Nanobody design against a TetR family regulator

The target was a TetR family transcriptional regulator from Gammaproteobacteria.

Target sequence: MIKVEILKTANFSELIKIAALQLFREKGFSNVSTRDLTQKMNISRSHIYHYYRDWETLKKSTIQYMFENDIQECHAFLNASEKMSASERVNLYIRTLLPDAPSAHWLLYLELWPMAARDADYAKLVHDYSLQWITILEGIISVGMQEGEFLAENAATSARQINTLIDGYSSLLILDYSEDRRSIFLNEISELAFKILKKDF

Starting nanobody, numbered sequentially along the chain: EVQLVESGGRLVRTGGSLRLSCAASGSTLYIKAMGWFRQAPGKEREVVALILLSLETTWHADFVKGRFTISRDNAKNTVYLQMNSLKPEDTAVYYCAADDGSTGSWYWGQGTQVTVSS

Co-folded model of the target and the binder:
Amino acid sequence: MIKVEILKTANFSELIKIAALQLFREKGFSNVSTRDLTQKMNISRSHIYHYYRDWETLKKSTIQYMFENDIQECHAFLNASEKMSASERVNLYIRTLLPDAPSAHWLLYLELWPMAARDADYAKLVHDYSLQWITILEGIISVGMQEGEFLAENAATSARQINTLIDGYSSLLILDYSEDRRSIFLNEISELAFKILKKDF
Amino acid sequence: EVQLVESGGRLVRTGGSLRLSCAASGSTLYIKAMGWFRQAPGKEREVVALILLSLETTWHADFVKGRFTISRDNAKNTVYLQMNSLKPEDTAVYYCAADDGSTGSWYWGQGTQVTVSS
């Protein structure tokens, strides 16, 4: 029962993105049509086009909505941990970006790579999103350097290197997921991250 | 406005198990994370476990790892904390919490008392 809660808190263009995202999780980006969305929302195509120029615009807006939501979820983790050390925050960041399961949500992220490889607009969306994540980690690392916990010389470089490790491990994990592999990958990413950060023992 | 109602806290013996529940109601569409915190007498409140609602990632504090498990019922906006191998030091008021990502502040439940006897 999505109807009552959504009507209280969201405008209609946002309701369209929320519904589209649900369909994308169910079917993947390439298997959802305008008709699927009009049927799900019980509205006309012209009603959708009142808010969005075309299907590709709605899809890109929905992807950006998903990105913004996931960034906000990471911040919720970080906010809950105000007493955590910089090292604990780095581990929390890694856990945020490493899948707990090959869920519908994470399969969408895997689908974005081939889309971005062949379309400059999607490449820009993915690139800008990656920079937002790198900036979050850079902030955590900078605090750790200021407090003497990390002896690394460059927070931005370290953040980029660690994010690259996470992207690689996450992609491989999704393709052959198990809880045992996830545990191994978490430990390996953390160990490598703290070598990059030159954590003082 | 988000309203959180915890239940399930009670007295249990050392080594026992307990399941806490938290039901969320109100303006729940934009909730990004939910979790459990605890506060023992004379101590500061500490995070126990967290769950992200879209990414579905879970996190557990080291002092409960392997013993407590956070989970969610997507259909009912309910979060659970399964507590196994309970110890006297787990005695605390346990609070359900939610974060909508917009204010940087958590919404809090009323708390439920968990007491672990020797």

All structures and binding effects were predicted from computer models, not measured.

(1) With K32E and D99E in the binder, the complex was predicted to be far less stable than with the starting design. In CDR1, K32 had hydrogen-bonded to target N69 and lain against Q72 and E73, while D99 in CDR3 had rested on target A76. The variant could not be placed reliably. Repulsion between E32 and target E73 was plausible, but neither substitution was tested alone.

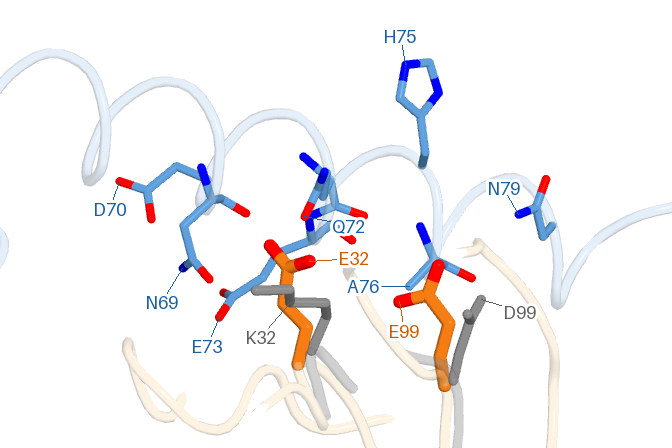
K32E and D99E overlaid on the earlier pose near target N69, E73 and A76, with old side chains gray, new ones orange and target residues blue. The close-ups each come from a single predicted structure, whose polar contacts are dashed; only those that persist from model to model count as bonds in the text.

(2) S54K with G101H was predicted to make a much worse binder. S54 in CDR2 had hydrogen-bonded to target R25, N69 and E73, whereas G101 in CDR3 had only grazed target Q72. No dependable pose emerged. Lysine may have been too long for the serine's polar site, though the histidine could also have contributed.

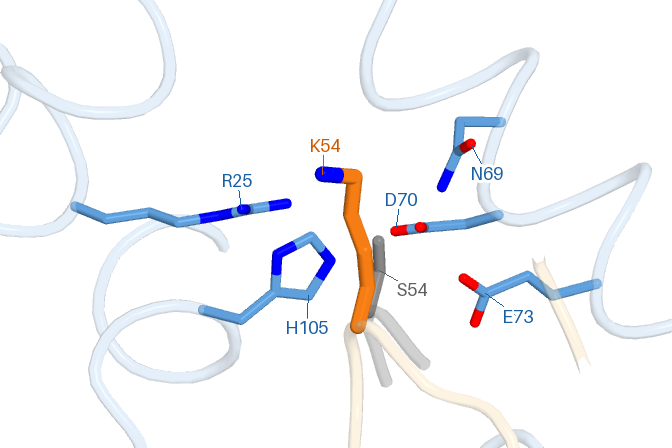
S54K overlaid on the earlier pose, among target R25, N69 and E73.

(3) S102Y gave a binder modelled as looser than the incumbent, still the starting design. The CDR3 serine had no regular partner, and the tyrosine reached target Q72. That added contact did not explain the decline.

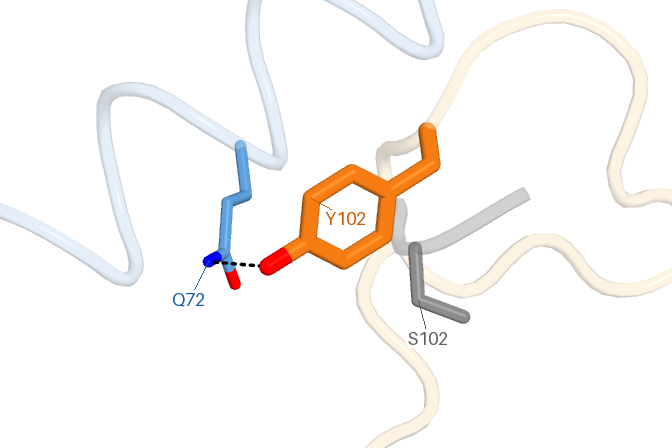
S102Y beside target Q72.

(4) For L55K, the prediction was sharply reduced binding. This CDR2 leucine had nestled against target D70 and W106, its backbone hydrogen-bonding to target E73 and W106. Lysine formed a salt bridge with E73 and touched target H105 and W106, but those backbone bonds vanished, as did the bond from binder S54 to target N69. The charge pair apparently could not replace a well-seated loop.

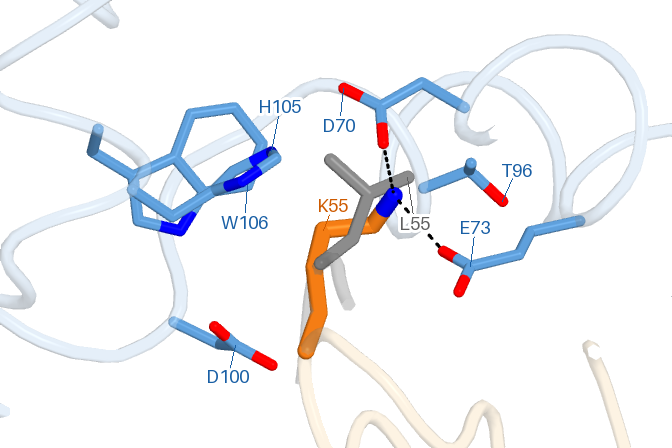
L55K with target D70, E73, H105 and W106.

(5) The D100K variant was expected to bind more tightly, and it became the incumbent. Neither residue at this CDR3 position made a lasting target contact, so the contacts offered no explanation. Reversing the charge may have suited the acidic target surface around D70 and E73 from a distance.

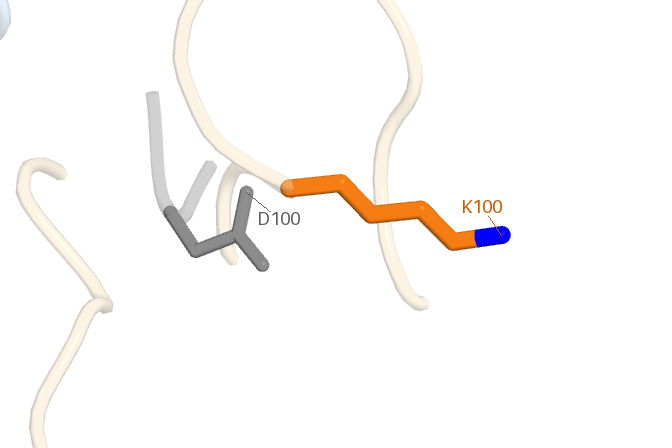
D100K, with no target residue close enough to draw.

(6) The S102Y substitution, now added to D100K, again reduced predicted affinity. Where serine had been unengaged, tyrosine both leaned on target Q72 and hydrogen-bonded to it. The cause of the penalty remained unclear.

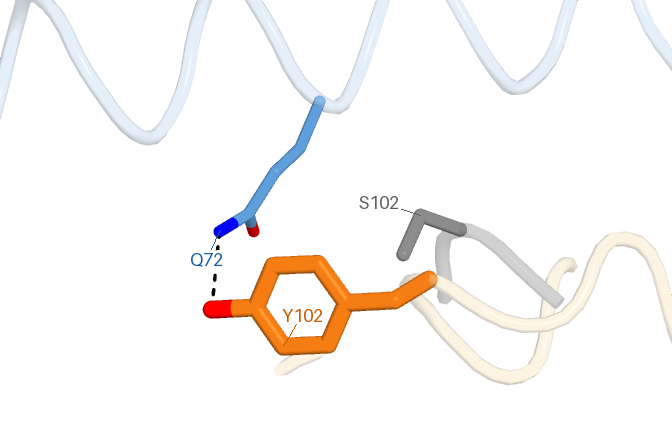
S102Y next to target Q72.

(7) Once the binder acquired G104L, the computed complex was much less stable. The CDR3 glycine had brushed target N79, and leucine found no consistent partner. The loop may have needed glycine's flexibility, since the contacts showed little loss.

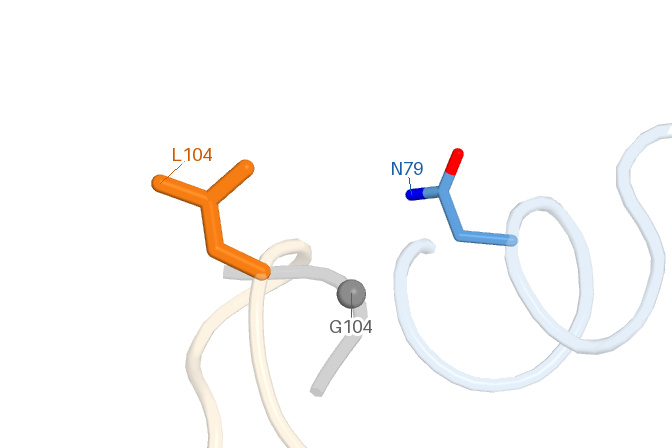
G104L near target N79.

(8) S54Y with T57W yielded a far worse predicted binder. In CDR2, S54 had been bonded to target R25, N69 and E73, and T57 had sat against target F77 and D100. Modelling found no convincing arrangement for the variant. Either aromatic ring could have crowded this closely fitted loop.

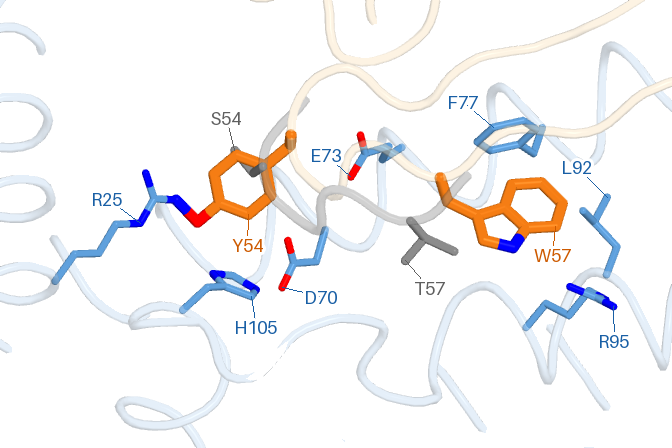
S54Y and T57W with target R25, E73, F77 and R95.

(9) L52A with S102Y was modelled as tighter than the incumbent, and both were carried forward. In CDR2, alanine kept the leucine's contacts with target E73 and F77, while Y102 met target Q72 and H75. Binder A33 and F37 gained contact with target F77 and A80, respectively, and the binder's L53 backbone bonded to E73, although S54 lost side-chain bonds to target N69 and E73. Because S102Y alone had hurt the same incumbent, the gain pointed to L52A, at least alongside the tyrosine. The smaller side chain perhaps let its neighbours settle closer.

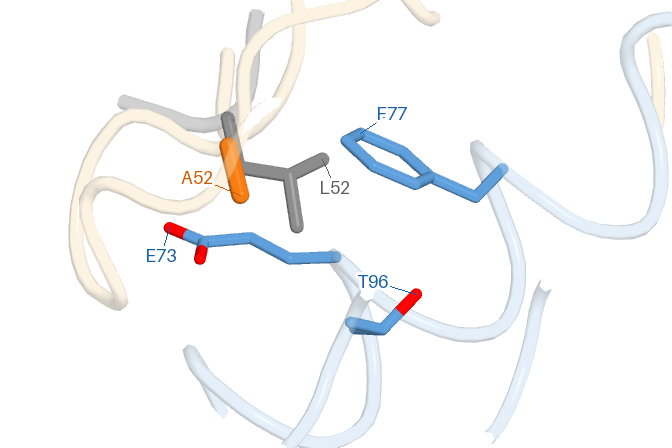
L52A with target E73, F77 and T96.

(10) The predicted effect of L55Y was a large loss of binding. Tyrosine stayed against target D70 and reached H105, but gave up the leucine's packing on target W106 and its backbone bonds to E73 and W106. Binder L53, S54 and E56 also lost hydrogen bonds, although S54 regained its bond to E73. The ring seemed to have displaced the loop.

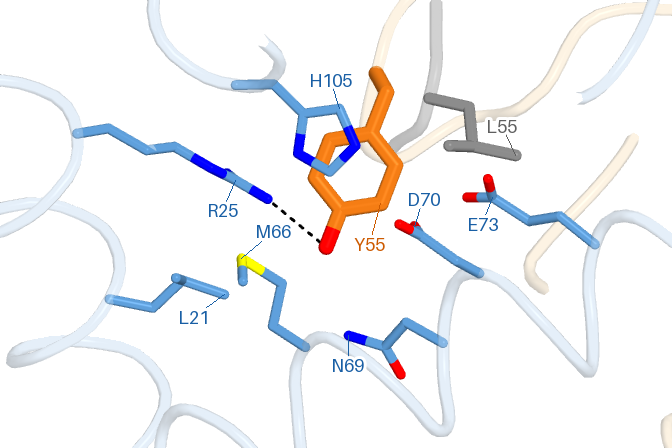
L55Y among target D70, E73 and H105.

(11) The variant with T57N and D99S was expected to bind about as well as the incumbent, and was not kept. Binder T57 had bonded to the backbone of target T96, and asparagine extended this to R95 and L98. Serine barely retained the aspartate's contact with target A76, and binder L55 lost its backbone bond to target W106. Gains and losses may have cancelled.

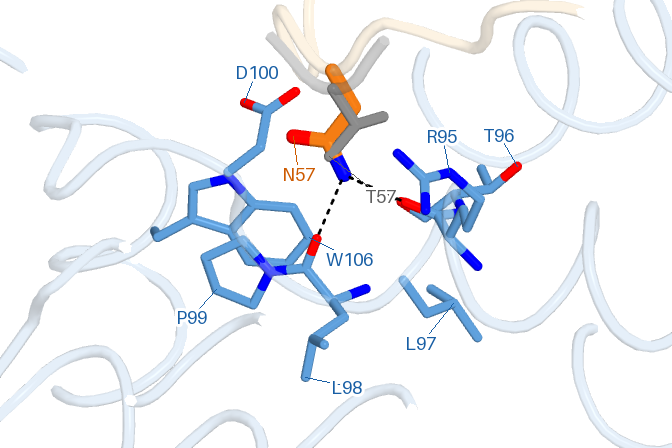
T57N alongside target R95, T96, L98 and D100.

(12) The L50F substitution greatly reduced computed affinity. Both residues at this CDR2 position lay against target F77 and A80, but with phenylalanine, binder W59 lost contact with F77 and binder Y102 with target H75. The extra bulk probably disturbed the surrounding fit.

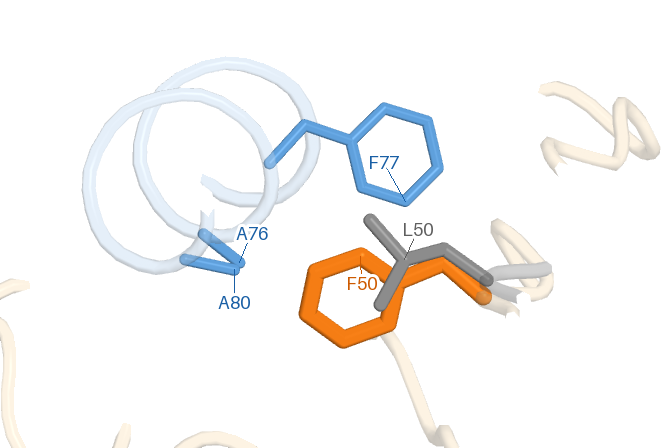
L50F with target A76, F77 and A80.

(13) With L55I, the complex was predicted to be far less stable. Isoleucine touched only target H105, forfeiting the leucine's contacts with target D70, E73 and W106, and neighbouring CDR2 hydrogen bonds disappeared too. As even an isomer could not stand in for leucine, shape appeared to matter beyond hydrophobicity.

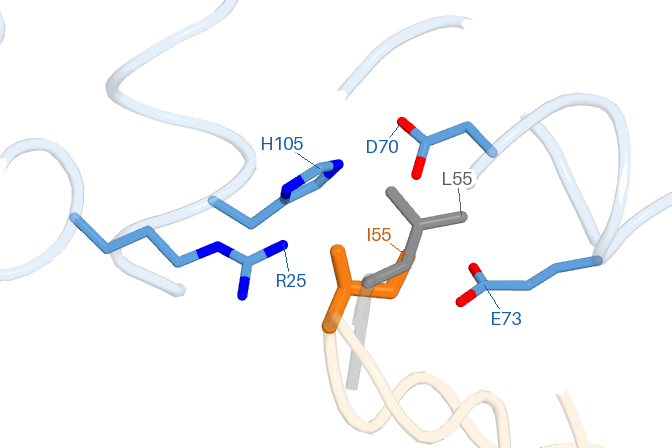
L55I near target D70, E73 and H105, with the old binder overlaid on the new pose.

(14) D99S alone made a better predicted binder and became the incumbent. Contact with target A76 dwindled, while binder S54 exchanged a hydrogen bond to target D70 for one to E73. Removing negative charge from CDR3 may have helped near an acidic surface, consistent with D100K. The result also suggested that T57N had offset this benefit in variant 11.

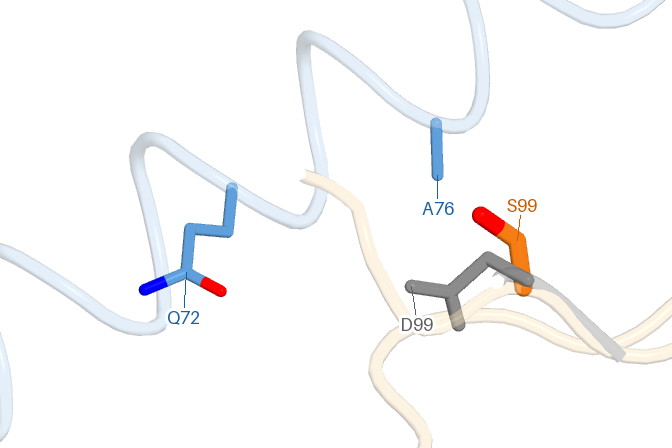
D99S beside target Q72 and A76.

(15) L29I was modelled as on par with the incumbent and was not adopted. The CDR1 leucine had rested on target I18, whereas isoleucine only skimmed A10 and I18. Close packing here seemed to contribute little.

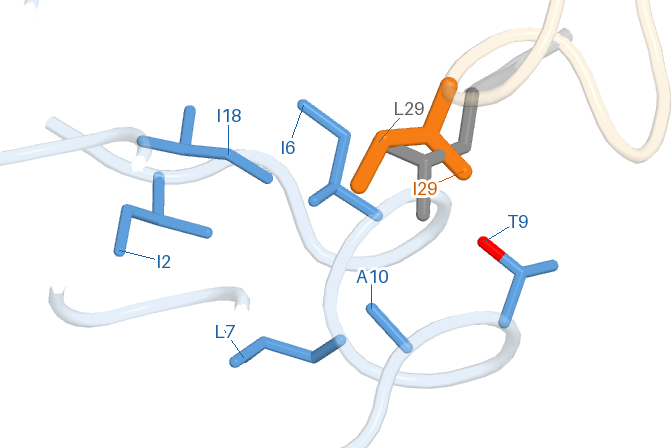
L29I near target I6, A10 and I18.

(16) For Y30H, the prediction was essentially unchanged binding, so tyrosine stayed. Histidine lost this CDR1 residue's packing against target E14 but preserved the hydrogen bond to it, which may have been sufficient.

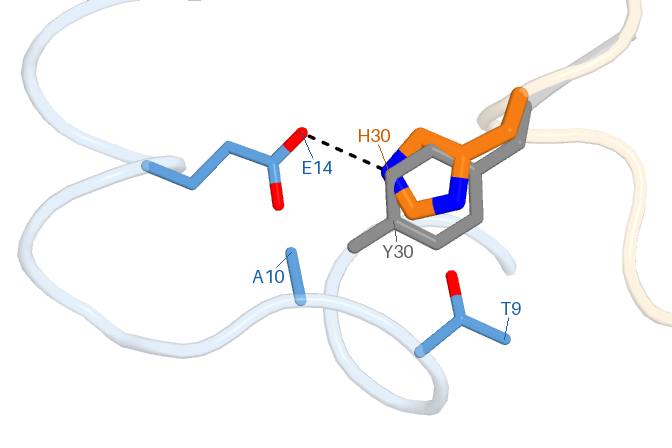
Y30H with target T9, A10 and E14.

(17) The T57Y variant was expected to bind much less tightly than the incumbent. Threonine had touched target T96 and bonded to its backbone. Tyrosine spread across target F77, R95, T96 and D100 and bonded to the R95 backbone instead. Meanwhile, binder L55 lost its hold on target W106, and binder T58 lost a hydrogen bond to target D100. The ring apparently gained its contacts at its neighbours' expense.

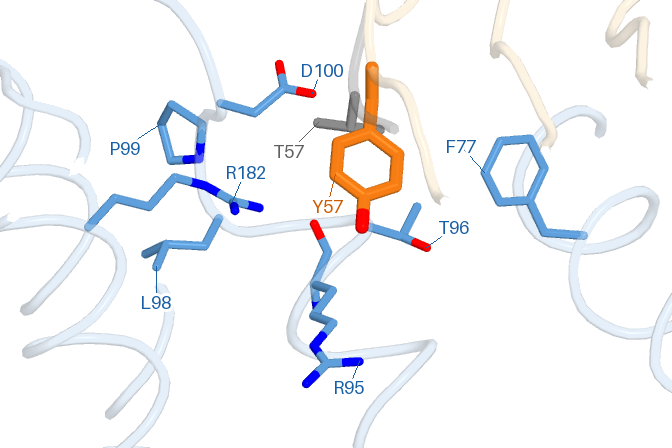
T57Y among target F77, R95, T96 and D100.

The best design was variant 14, which carried L52A, D99S, D100K and S102Y and was predicted to bind far better than the start.

Final sequence: EVQLVESGGRLVRTGGSLRLSCAASGSTLYIKAMGWFRQAPGKEREVVALIALSLETTWHADFVKGRFTISRDNAKNTVYLQMNSLKPEDTAVYYCAASKGYTGSWYWGQGTQVTVSS

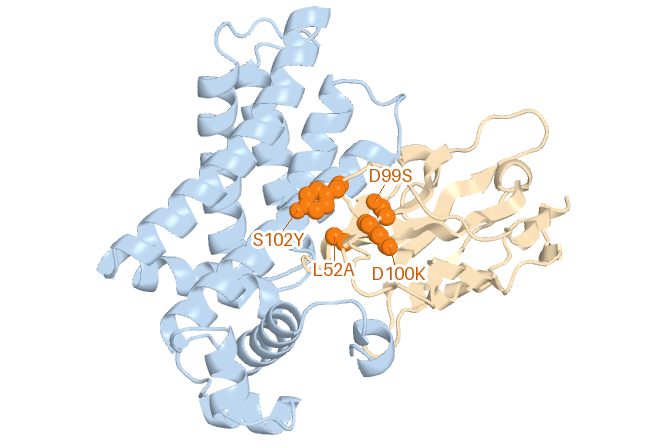
The final complex, with the target pale blue, the binder pale orange and side chains that differ from the start as orange spheres.

Overall, the predictions favored an interface built on CDR2. They preferred leucine at binder position 55, against target D70 and W106, with the backbone of residues 53 to 55 bonded to target E73. Small side chains suited the positions nearby: alanine at 52, threonine at 57 and probably serine at 54, which was only changed in paired substitutions. Binder L50 and W59, with A33 and F37, covered the hydrophobic patch formed by target F77, A80, M84 and L92. Binder K32 bonded to target N69, and framework E44 paired with target K83.

In CDR3, the predictions favored replacing the aspartates with serine at 99 and lysine at 100, and keeping glycine at 104. Y102 was retained but never helped alone, while CDR1 positions 29 and 30 tolerated similar residues. The changes to avoid were aromatic bulk at 50, 55 or 57, lysine or isoleucine at 55, and new contacts that came at the cost of the CDR2 backbone's hydrogen bonds.